# Reading the interface of a minibinder against MoaB

The target is molybdenum cofactor biosynthesis protein MoaB from Desulfurella, possibly a single domain of it: MKFAVITLSDKGYSKERQDLTGPALIDFIQKNLNDMDLAYYTVIPDDKEMLKKELIELSDNNIDLIVTNGSTGIAPRDIAPDVTLELIEKRLFGFEEVMRLKSFEKTSTAIVSRACVGTRKNSLIINVPGSPKAAIENISVVLGAIEHTIKKLQGDQTPCASV

The starting binder is a helical protein of 90 residues: SKAEELLDQIFDIAEKQLEKYKKYGPELAEEALKALKKARKDKNEKAVMQILINHLIKGGPKIAQDPELYEDSRKSTFEINRLLDELRKQ

Folding the sequences together gives this model.
Amino acid sequence: MKFAVITLSDKGYSKERQDLTGPALIDFIQKNLNDMDLAYYTVIPDDKEMLKKELIELSDNNIDLIVTNGSTGIAPRDIAPDVTLELIEKRLFGFEEVMRLKSFEKTSTAIVSRACVGTRKNSLIINVPGSPKAAIENISVVLGAIEHTIKKLQGDQTPCASV
Amino acid sequence: SKAEELLDQIFDIAEKQLEKYKKYGPELAEEALKALKKARKDKNEKAVMQILINHLIKGGPKIAQDPELYEDSRKSTFEINRLLDELRKQ
């Protein structure tokens, strides 16, 4: 299986700030998911057209897991959930609910997040928050379901086996 | 063999990409090329994307602001991934 990480950060893109979240996500995914190969990483500004281009191309190229971090709130430049909703074919409300509930146990402001989870073609797309700690906490919550979801997308279409 | 041909293509594309990055940091690009040369000797194709991405993380500010190099890097990355998929079928 292959994964990609996209960091949305105006300051990370301009290099006023080093991206710490993308590398933390890469390390966490590689250590905690078996047979997950790093295929792509980028830092882009909080820009709808740039994110749309990335998500379309990654899912068109059969990247199994796409994790975006940042741009998940209600600030004027927060756009990751809006772009993700525009592109996904099926929304996974259960992923979103569990991630937000677990984050709410740590801070009541977690309900401001608009983070989205869904599928496009054979790709699972997960929005997570922009800080290293919050991003890893969010992906950890759903870690056990990621492989099963990707297998279902790829056409685990065998009916309930007669055996 | 087909597998050896695919490995050579993968490493050739990665080396060419790192050469283009030299204009933004020749020392950092040479460090990444050294790591790539070791991976090539070891036939460690799984290290290629990690080496390229580590270089991007460490040195990339001016690369991110160069749209032509950014787009060229995207094309190279997707071609390497396609060749890695082909190699896995061997």

The site centers on a target strand containing Ala39, Tyr40 and Tyr41, flanked by helices and loops. Binder helix 3 lays Ile53 and Ile57 against target Tyr41, while helix 4 meets the loop around target Tyr13. Binder helix 5 crosses target Tyr40 and reaches the target's charged Lys53, Glu54 and Glu57.

All structures and binding outcomes here are computed predictions, not laboratory measurements. Each variant is made from, and compared with, the parent sequence, meaning the best design so far.

## 1. Thr77Ser

Introduce Thr77Ser and what you get is an improvement in predicted binding. This helix 5 position rests on target Tyr40 with either side chain, and binder Arg74 now also leans against target Lys53. Serine keeps the hydroxyl but drops a methyl group, so it may fit more easily beside the ring. Ser77 joins the parent sequence.

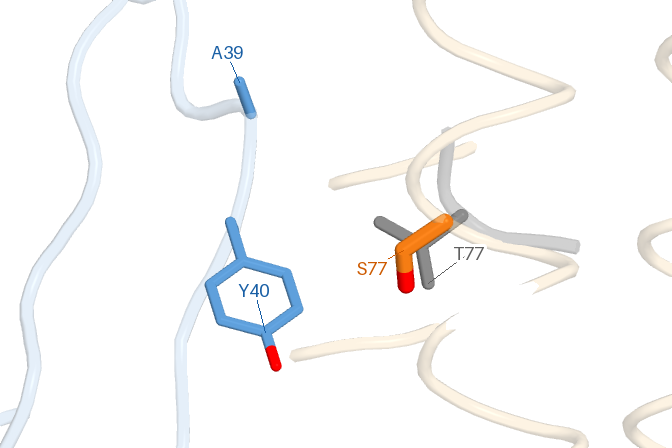
Thr77Ser, with the old side chain in gray, the new one in orange and target Ala39 and Tyr40 in blue. Only one of the repeated predictions is pictured each time, with dashes for its possible hydrogen bonds; the text follows the consensus of the predictions, so the two can differ.

## 2. Ile57Val, Gln65Arg and Glu71Arg

These changes severely compromise predicted affinity. Val57 keeps isoleucine's contacts with target Pro23 and Tyr41. Arg65 only grazes target Ser14, where glutamine hydrogen-bonds to the backbone of Tyr13 and Ser14, and Arg71 gives up the salt bridge to target Lys53. Because the changes come together, none can be singled out, and none is kept.

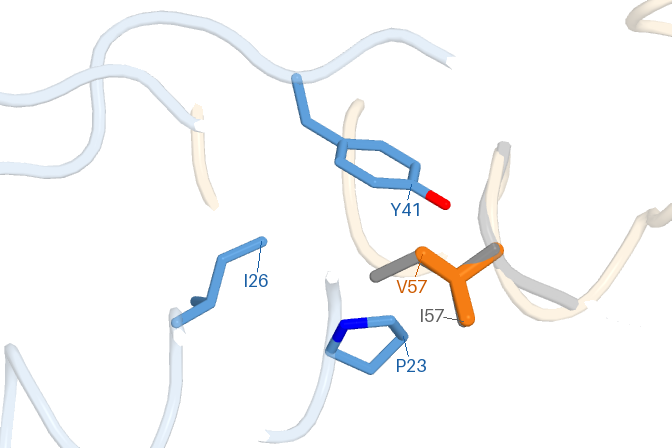
Ile57Val beside target Pro23, Ile26 and Tyr41.

## 3. Asn81Phe

After Asn81Phe, the binder shows a large loss in modelled affinity. In helix 5, Asn81 hydrogen-bonds to the backbone of target Ala39. Phenylalanine spreads across target Lys2, Ala39, Asn61 and Ile63 but cannot make that bond, and binder Met49 loses touch with Ala39. A well-placed polar group seems worth more here than added bulk, and Asn81 stays.

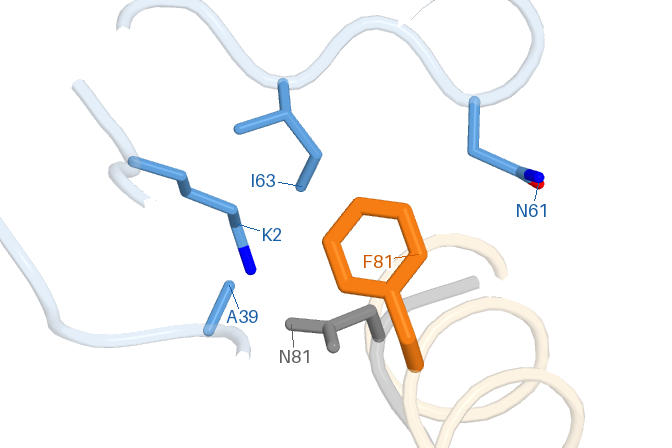
Asn81Phe among target Lys2, Ala39, Asn61 and Ile63.

## 4. Ala64Tyr, Gln65Ile and Arg74Asp

Make these changes and the result is a steep decline in predicted binding. In the parent sequence, Ala64 and Gln65 engage the target's Tyr13 loop, and Arg74 forms salt bridges with target Glu54 and Glu57. The variant cannot be placed reliably, so its contacts are unknown. Aspartate could be repelled by those glutamates, though the other changes may also contribute. All are discarded.

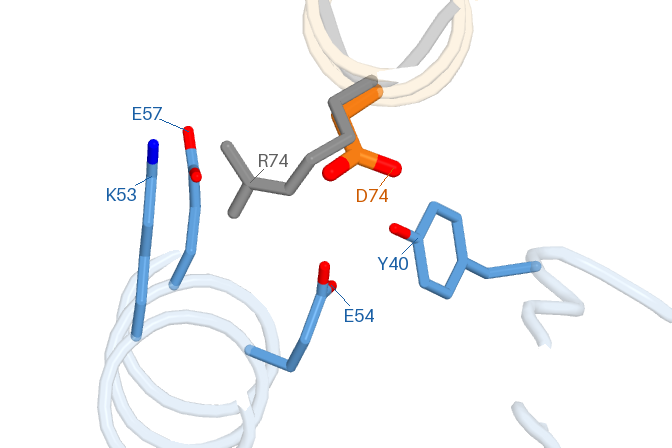
Arg74Asp, overlaid on the parent's pose, with target Tyr40, Lys53, Glu54 and Glu57.

## 5. Gln50Asp, Phe78Leu and Arg82Leu

This combination lowers predicted affinity. Asp50 preserves the hydrogen bond from helix 3 to target Gln30. Leu78 still touches target Glu57 and Asn61 but lacks phenylalanine's reach to Tyr40 and Leu58, while Leu82 loses a faint contact with target Asn61. The contacts do not reveal which difference matters, and the parent sequence stands.

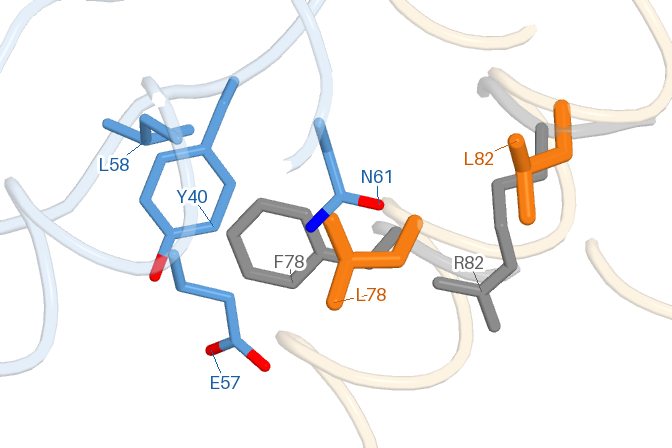
Phe78Leu and Arg82Leu facing target Tyr40, Glu57, Leu58 and Asn61.

## 6. Pro61Asn, Ser73Thr and Phe78Ile

After these changes, the binder shows a gain in computed affinity over the parent sequence. In helix 4, Pro61 lies against target Gly12, Tyr13 and Lys15; asparagine keeps the Tyr13 contact and hydrogen-bonds to the Gly12 backbone, which proline cannot do. Binder position 73 has no lasting target contact either way. Ile78 retains target Glu57 and Asn61 while releasing Tyr40 and Leu58, and binder Tyr70 picks up target Ile44.

The new hydrogen bond may contribute, but the credit belongs to the set, and all three changes are carried forward.

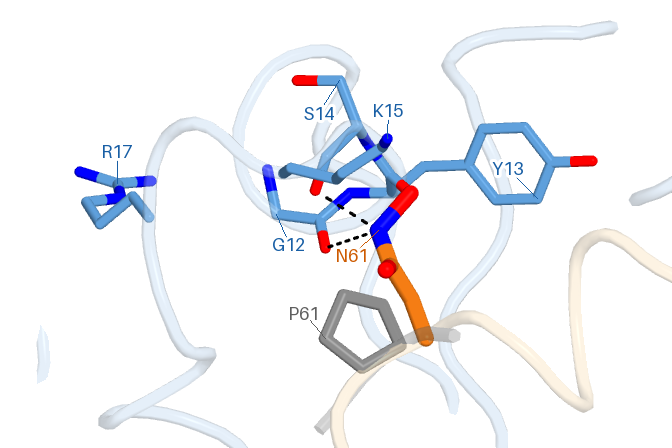
Pro61Asn beside target Gly12, Tyr13, Ser14, Lys15 and Arg17.

## 7. Arg74Trp

Introduce Arg74Trp and predicted binding falls sharply. Arg74 lies along target Tyr40 and Lys53 and pairs its charge with Glu57. Tryptophan touches Tyr40 and Glu57 but forms no salt bridge, and binder Ile78 also loses its Glu57 contact. Covering this surface apparently cannot replace complementing its acidic side chains, and the change is dropped.

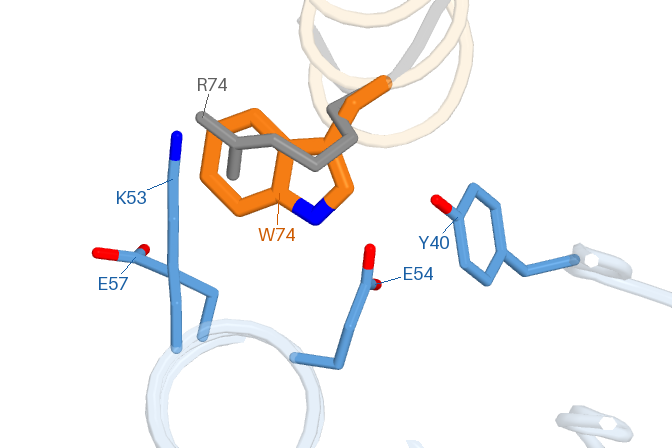
Arg74Trp with target Tyr40, Lys53, Glu54 and Glu57.

## 8. Arg74Tyr

The Arg74Tyr change greatly weakens predicted affinity. No dependable placement emerges to show what replaces arginine's contacts with target Tyr40, Lys53 and Glu57. Tyrosine can hydrogen-bond, but like tryptophan it is neutral and fairly rigid, which suggests that this position needs a flexible, positively charged side chain. Arg74 stays.

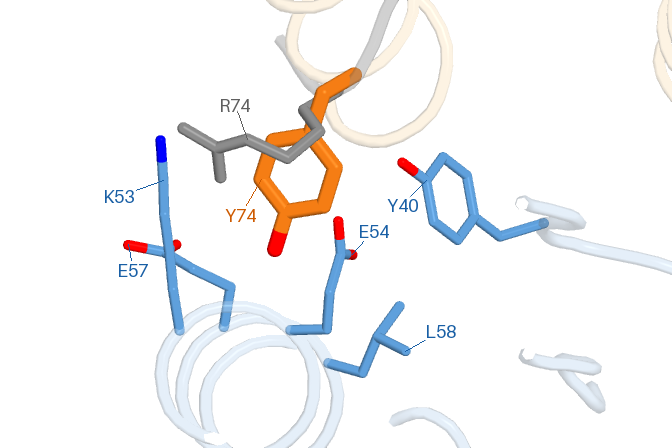
Arg74Tyr with target Tyr40, Lys53, Glu54, Glu57 and Leu58.

## 9. Ile57Met, Ala64Ile and Asn81Ser

With these changes, the binder is expected to lose affinity relative to the parent sequence. Met57 adds target Ile26 to the Pro23 and Tyr41 contacts but loses a backbone hydrogen bond to Gln18. Ile64 settles against target Tyr13 and Val43, which alanine only brushes. Ser81 bonds to target Lys2 in place of the Ala39 backbone.

Target Glu57 also loses its salt bridge with binder Arg74 and its contact with binder Ile78. The lost polar interactions may outweigh the added packing, and the set is not kept.

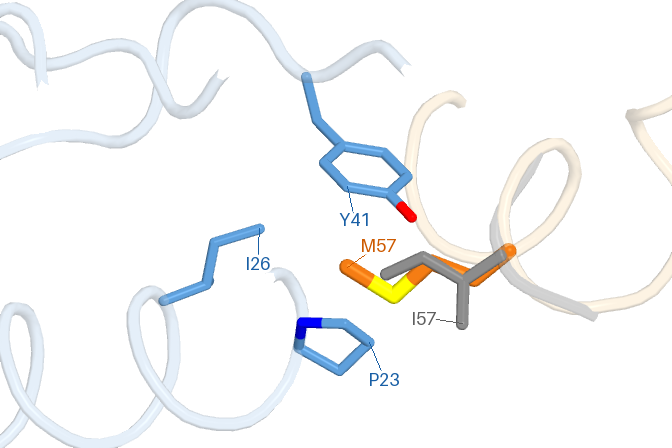
Ile57Met against target Pro23, Ile26 and Tyr41.

## 10. Ala64Asn

Introduce Ala64Asn and you get essentially no shift in predicted binding. Where alanine skims target Tyr13 and Val43, asparagine rests on Tyr13 and hydrogen-bonds to the Val43 backbone. Perhaps the bond only repays the cost of stripping water from the amide. The parent sequence keeps alanine.

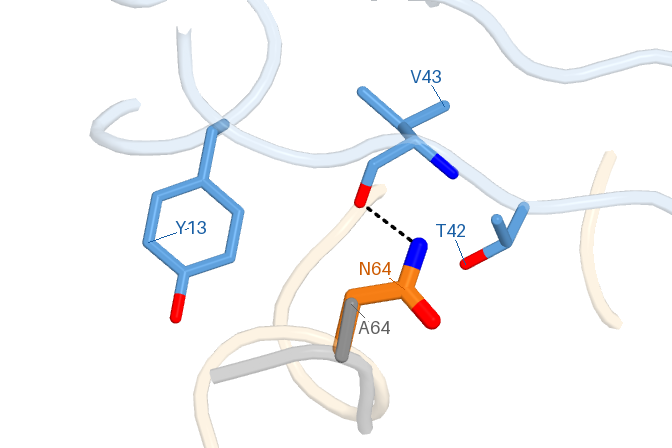
Ala64Asn near target Tyr13, Thr42 and Val43.

## 11. Gln50Asn, Asn61Ala and Ile78Phe

These changes compromise modelled affinity. Asn50 maintains the bond to target Gln30. Binder Ala61 touches target Lys15 but gives up Tyr13 and the Gly12 backbone bond. Phe78 regains target Leu58, while binder Tyr70 loses target Ile44. The result fits a benefit from binder Asn61, Ile78 or both, without separating them, and the variant is set aside.

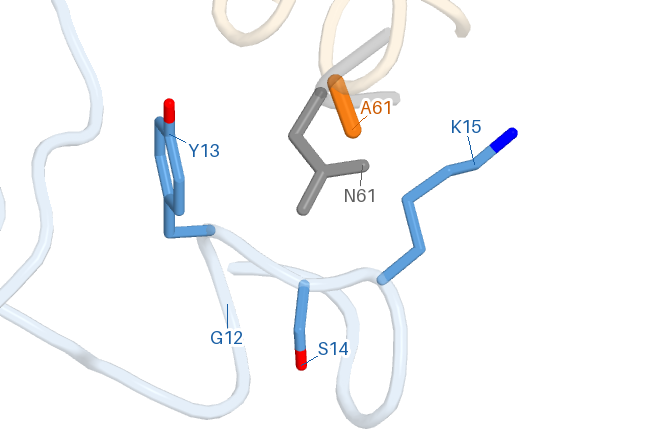
Binder Asn61Ala beside target Gly12, Tyr13, Ser14 and Lys15.

## 12. Gln65Glu

After Gln65Glu, the binder shows about the same predicted affinity as the parent sequence. Glutamine touches target Tyr13 and bonds to its backbone, whereas glutamate lies against target Lys15. Binder Ala64 and Arg74 gain packing against target Tyr13 and Glu54, respectively. These rearrangements may offset one another, and Gln65 is retained.

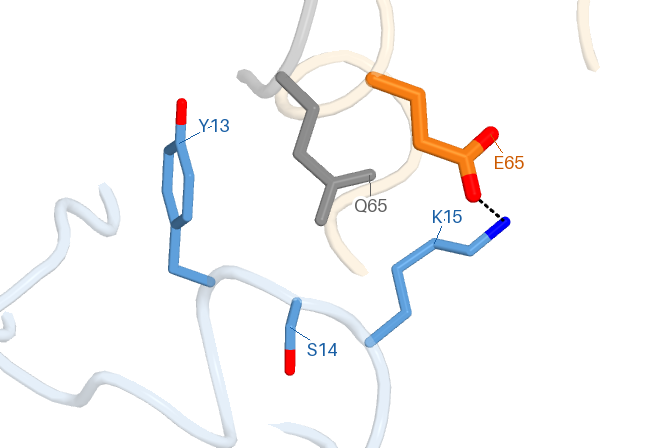
Gln65Glu near target Tyr13, Ser14 and Lys15.

## 13. Ser77Arg

Put in Ser77Arg and the result is a large decline in computed binding. Arginine, like serine, touches target Tyr40, but binder Tyr70 loses its contact with target Ile44. Since serine also outperforms threonine, a reasonable inference is that space is tight and a larger residue disturbs the seating of helix 5. Ser77 stays.

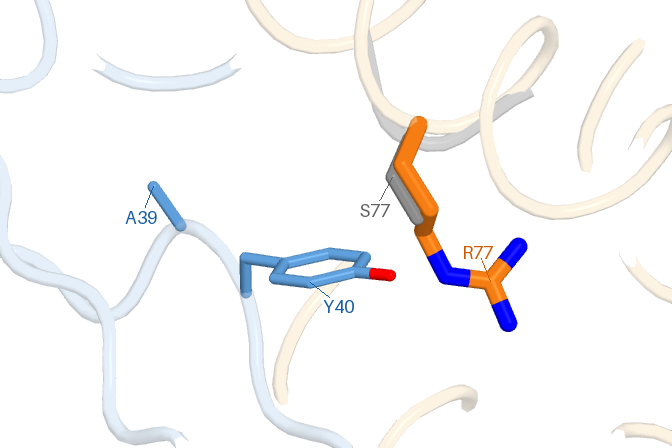
Ser77Arg beside target Ala39 and Tyr40.

## 14. Ile53Ser, Tyr70Ala and Ile78Val

This set sharply reduces predicted affinity. Binder Ile53 spans target Leu38, Tyr40 and Tyr41, but serine reaches only Tyr41. Ala70 loses tyrosine's packing against target Ile44 and Met50 and its hydrogen bond to Glu54. Val78 keeps target Glu57 but not Asn61, and binder Arg74 comes off target Tyr40.

Binder Lys46 gains a salt bridge to target Asp37, and binder Leu56 meets target Tyr41, but these seem too little to replace so much lost surface. None of the changes is kept.

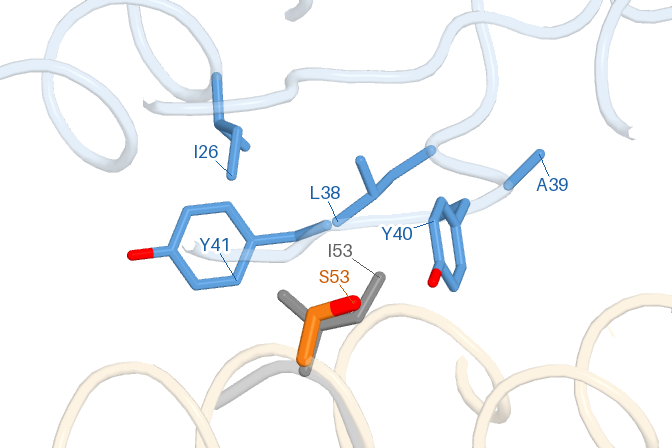
Ile53Ser with target Ile26, Leu38, Ala39, Tyr40 and Tyr41.

## 15. Gln50Asn, Ala64Leu and Glu71Leu

After these changes, the binder gains predicted affinity over the parent sequence. Asn50 still bonds to target Gln30. Leu64 nestles against target Thr42 and Val43, where alanine makes only glancing contact with Tyr13 and Val43. Leu71 gives up the salt bridge to target Lys53 and makes no lasting contact.

Binder Arg74 leaves the like-charged target Lys53 and now pairs with Glu54 instead of Glu57. Binder Leu56 meets target Tyr41, and binder Asn61 bonds to the backbone of target Arg17. Better nonpolar packing and less charge repulsion could both help, though no change is isolated. All three enter the parent sequence.

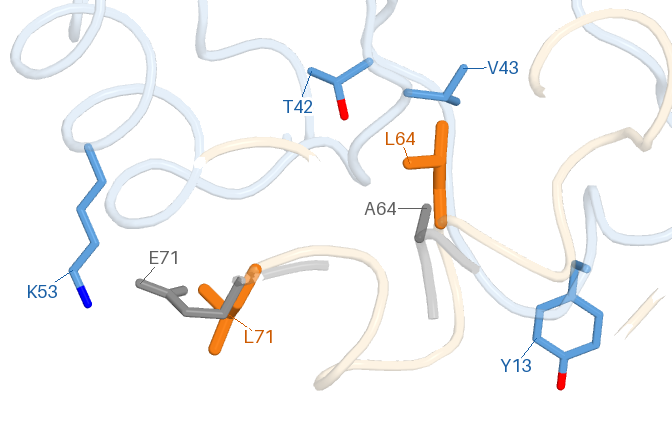
Ala64Leu and Glu71Leu with target Tyr13, Thr42, Val43 and Lys53.

## 16. Ile53Leu, Arg74Ala and Arg88Pro

Introduce these changes and predicted binding drops steeply. In the parent sequence, Ile53 covers the target's central strand, while Arg74 and Arg88 form salt bridges with target Glu54 and Asp37, respectively. The variant has no trustworthy docked arrangement. Losing both arginines removes those charge pairs, and proline may distort the end of helix 5, but the effects cannot be separated. The set is discarded.

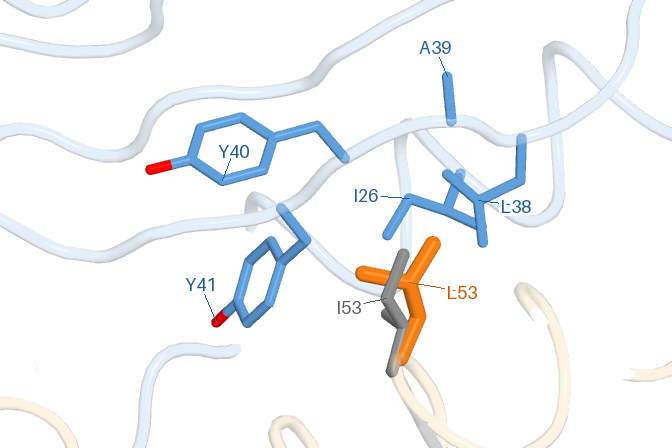
Ile53Leu, overlaid on the parent's pose, with target Ile26, Leu38, Ala39, Tyr40 and Tyr41.

## 17. Asn61Asp, Asn81Lys and Asp85Asn

These changes badly compromise expected affinity. In the parent sequence, Asn61 and Asn81 bond to the target backbone at Arg17 and Ala39, and Asp85 pairs with target Lys2. The variant's position is too uncertain to assign contacts. Adding a positive charge near Lys2 while neutralizing its partner is plausibly unfavorable, and binder Asp61 lacks asparagine's hydrogen-bond donor. The parent sequence is unchanged.

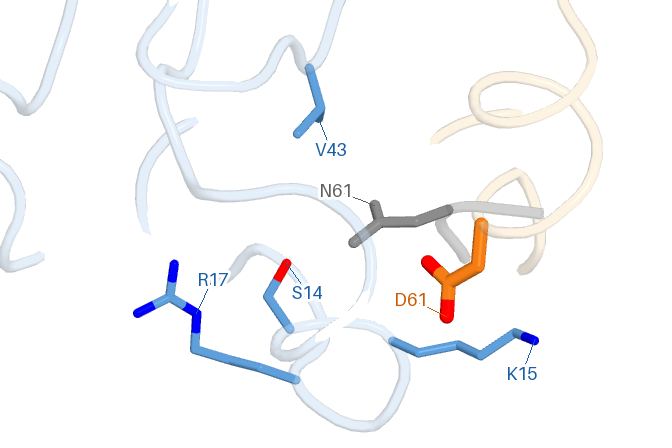
Binder Asn61Asp, overlaid on the parent's pose, with target Ser14, Lys15, Arg17 and Val43.

## The resulting design

The best design overall is variant 15: SKAEELLDQIFDIAEKQLEKYKKYGPELAEEALKALKKARKDKNEKAVMNILINHLIKGGNKILQDPELYLDTRKSSIEINRLLDELRKQ

It carries Gln50Asn, Pro61Asn, Ala64Leu, Glu71Leu, Ser73Thr, Thr77Ser and Phe78Ile. Its predicted binding is far better than that of the starting binder, and its interface is modelled with confidence.

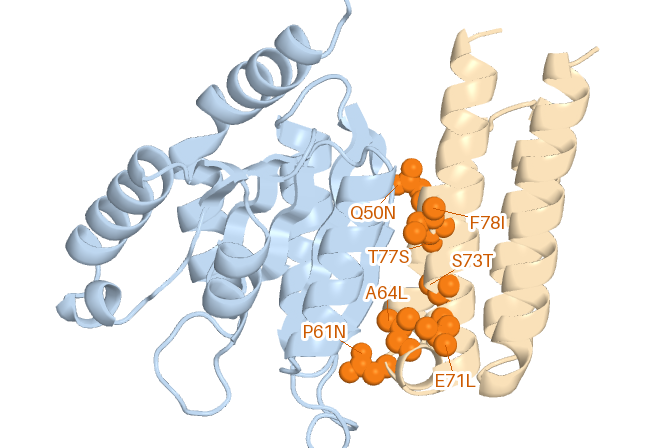
The whole final complex, with the target in pale blue, the binder in pale orange and side chains that differ from the start as orange spheres.

## What this target wants from a binder

The clearest preferences come from single changes in binder helix 5. The predictions favor arginine at 74, lying across target Tyr40 and pairing with a nearby glutamate; a small serine at 77, beside the same ring; and asparagine at 81, bonding to the backbone of target Ala39. They argue against aromatic residues at 74 or 81 and a long arginine at 77.

Other preferences are less certain because they rest on combined changes. The favored binder covers the target strand with nonpolar Ile53, Ile57 and Leu64, and sets Tyr70 and Ile78 against the adjoining target helix. Around these, binder Asn50 and Asn61 supply hydrogen bonds, while Asp85 and Arg88 complement target Lys2 and Asp37. Binder positions 64 and 65 tolerate some variation, and a salt bridge from 71 is dispensable.

Overall, the predictions favor preserving well-placed polar partners alongside the nonpolar packing. They disfavor shrinking binder positions 53, 70 and 78 together, or adding bulk at the expense of the salt bridge from 74 or the backbone hydrogen bond from 81.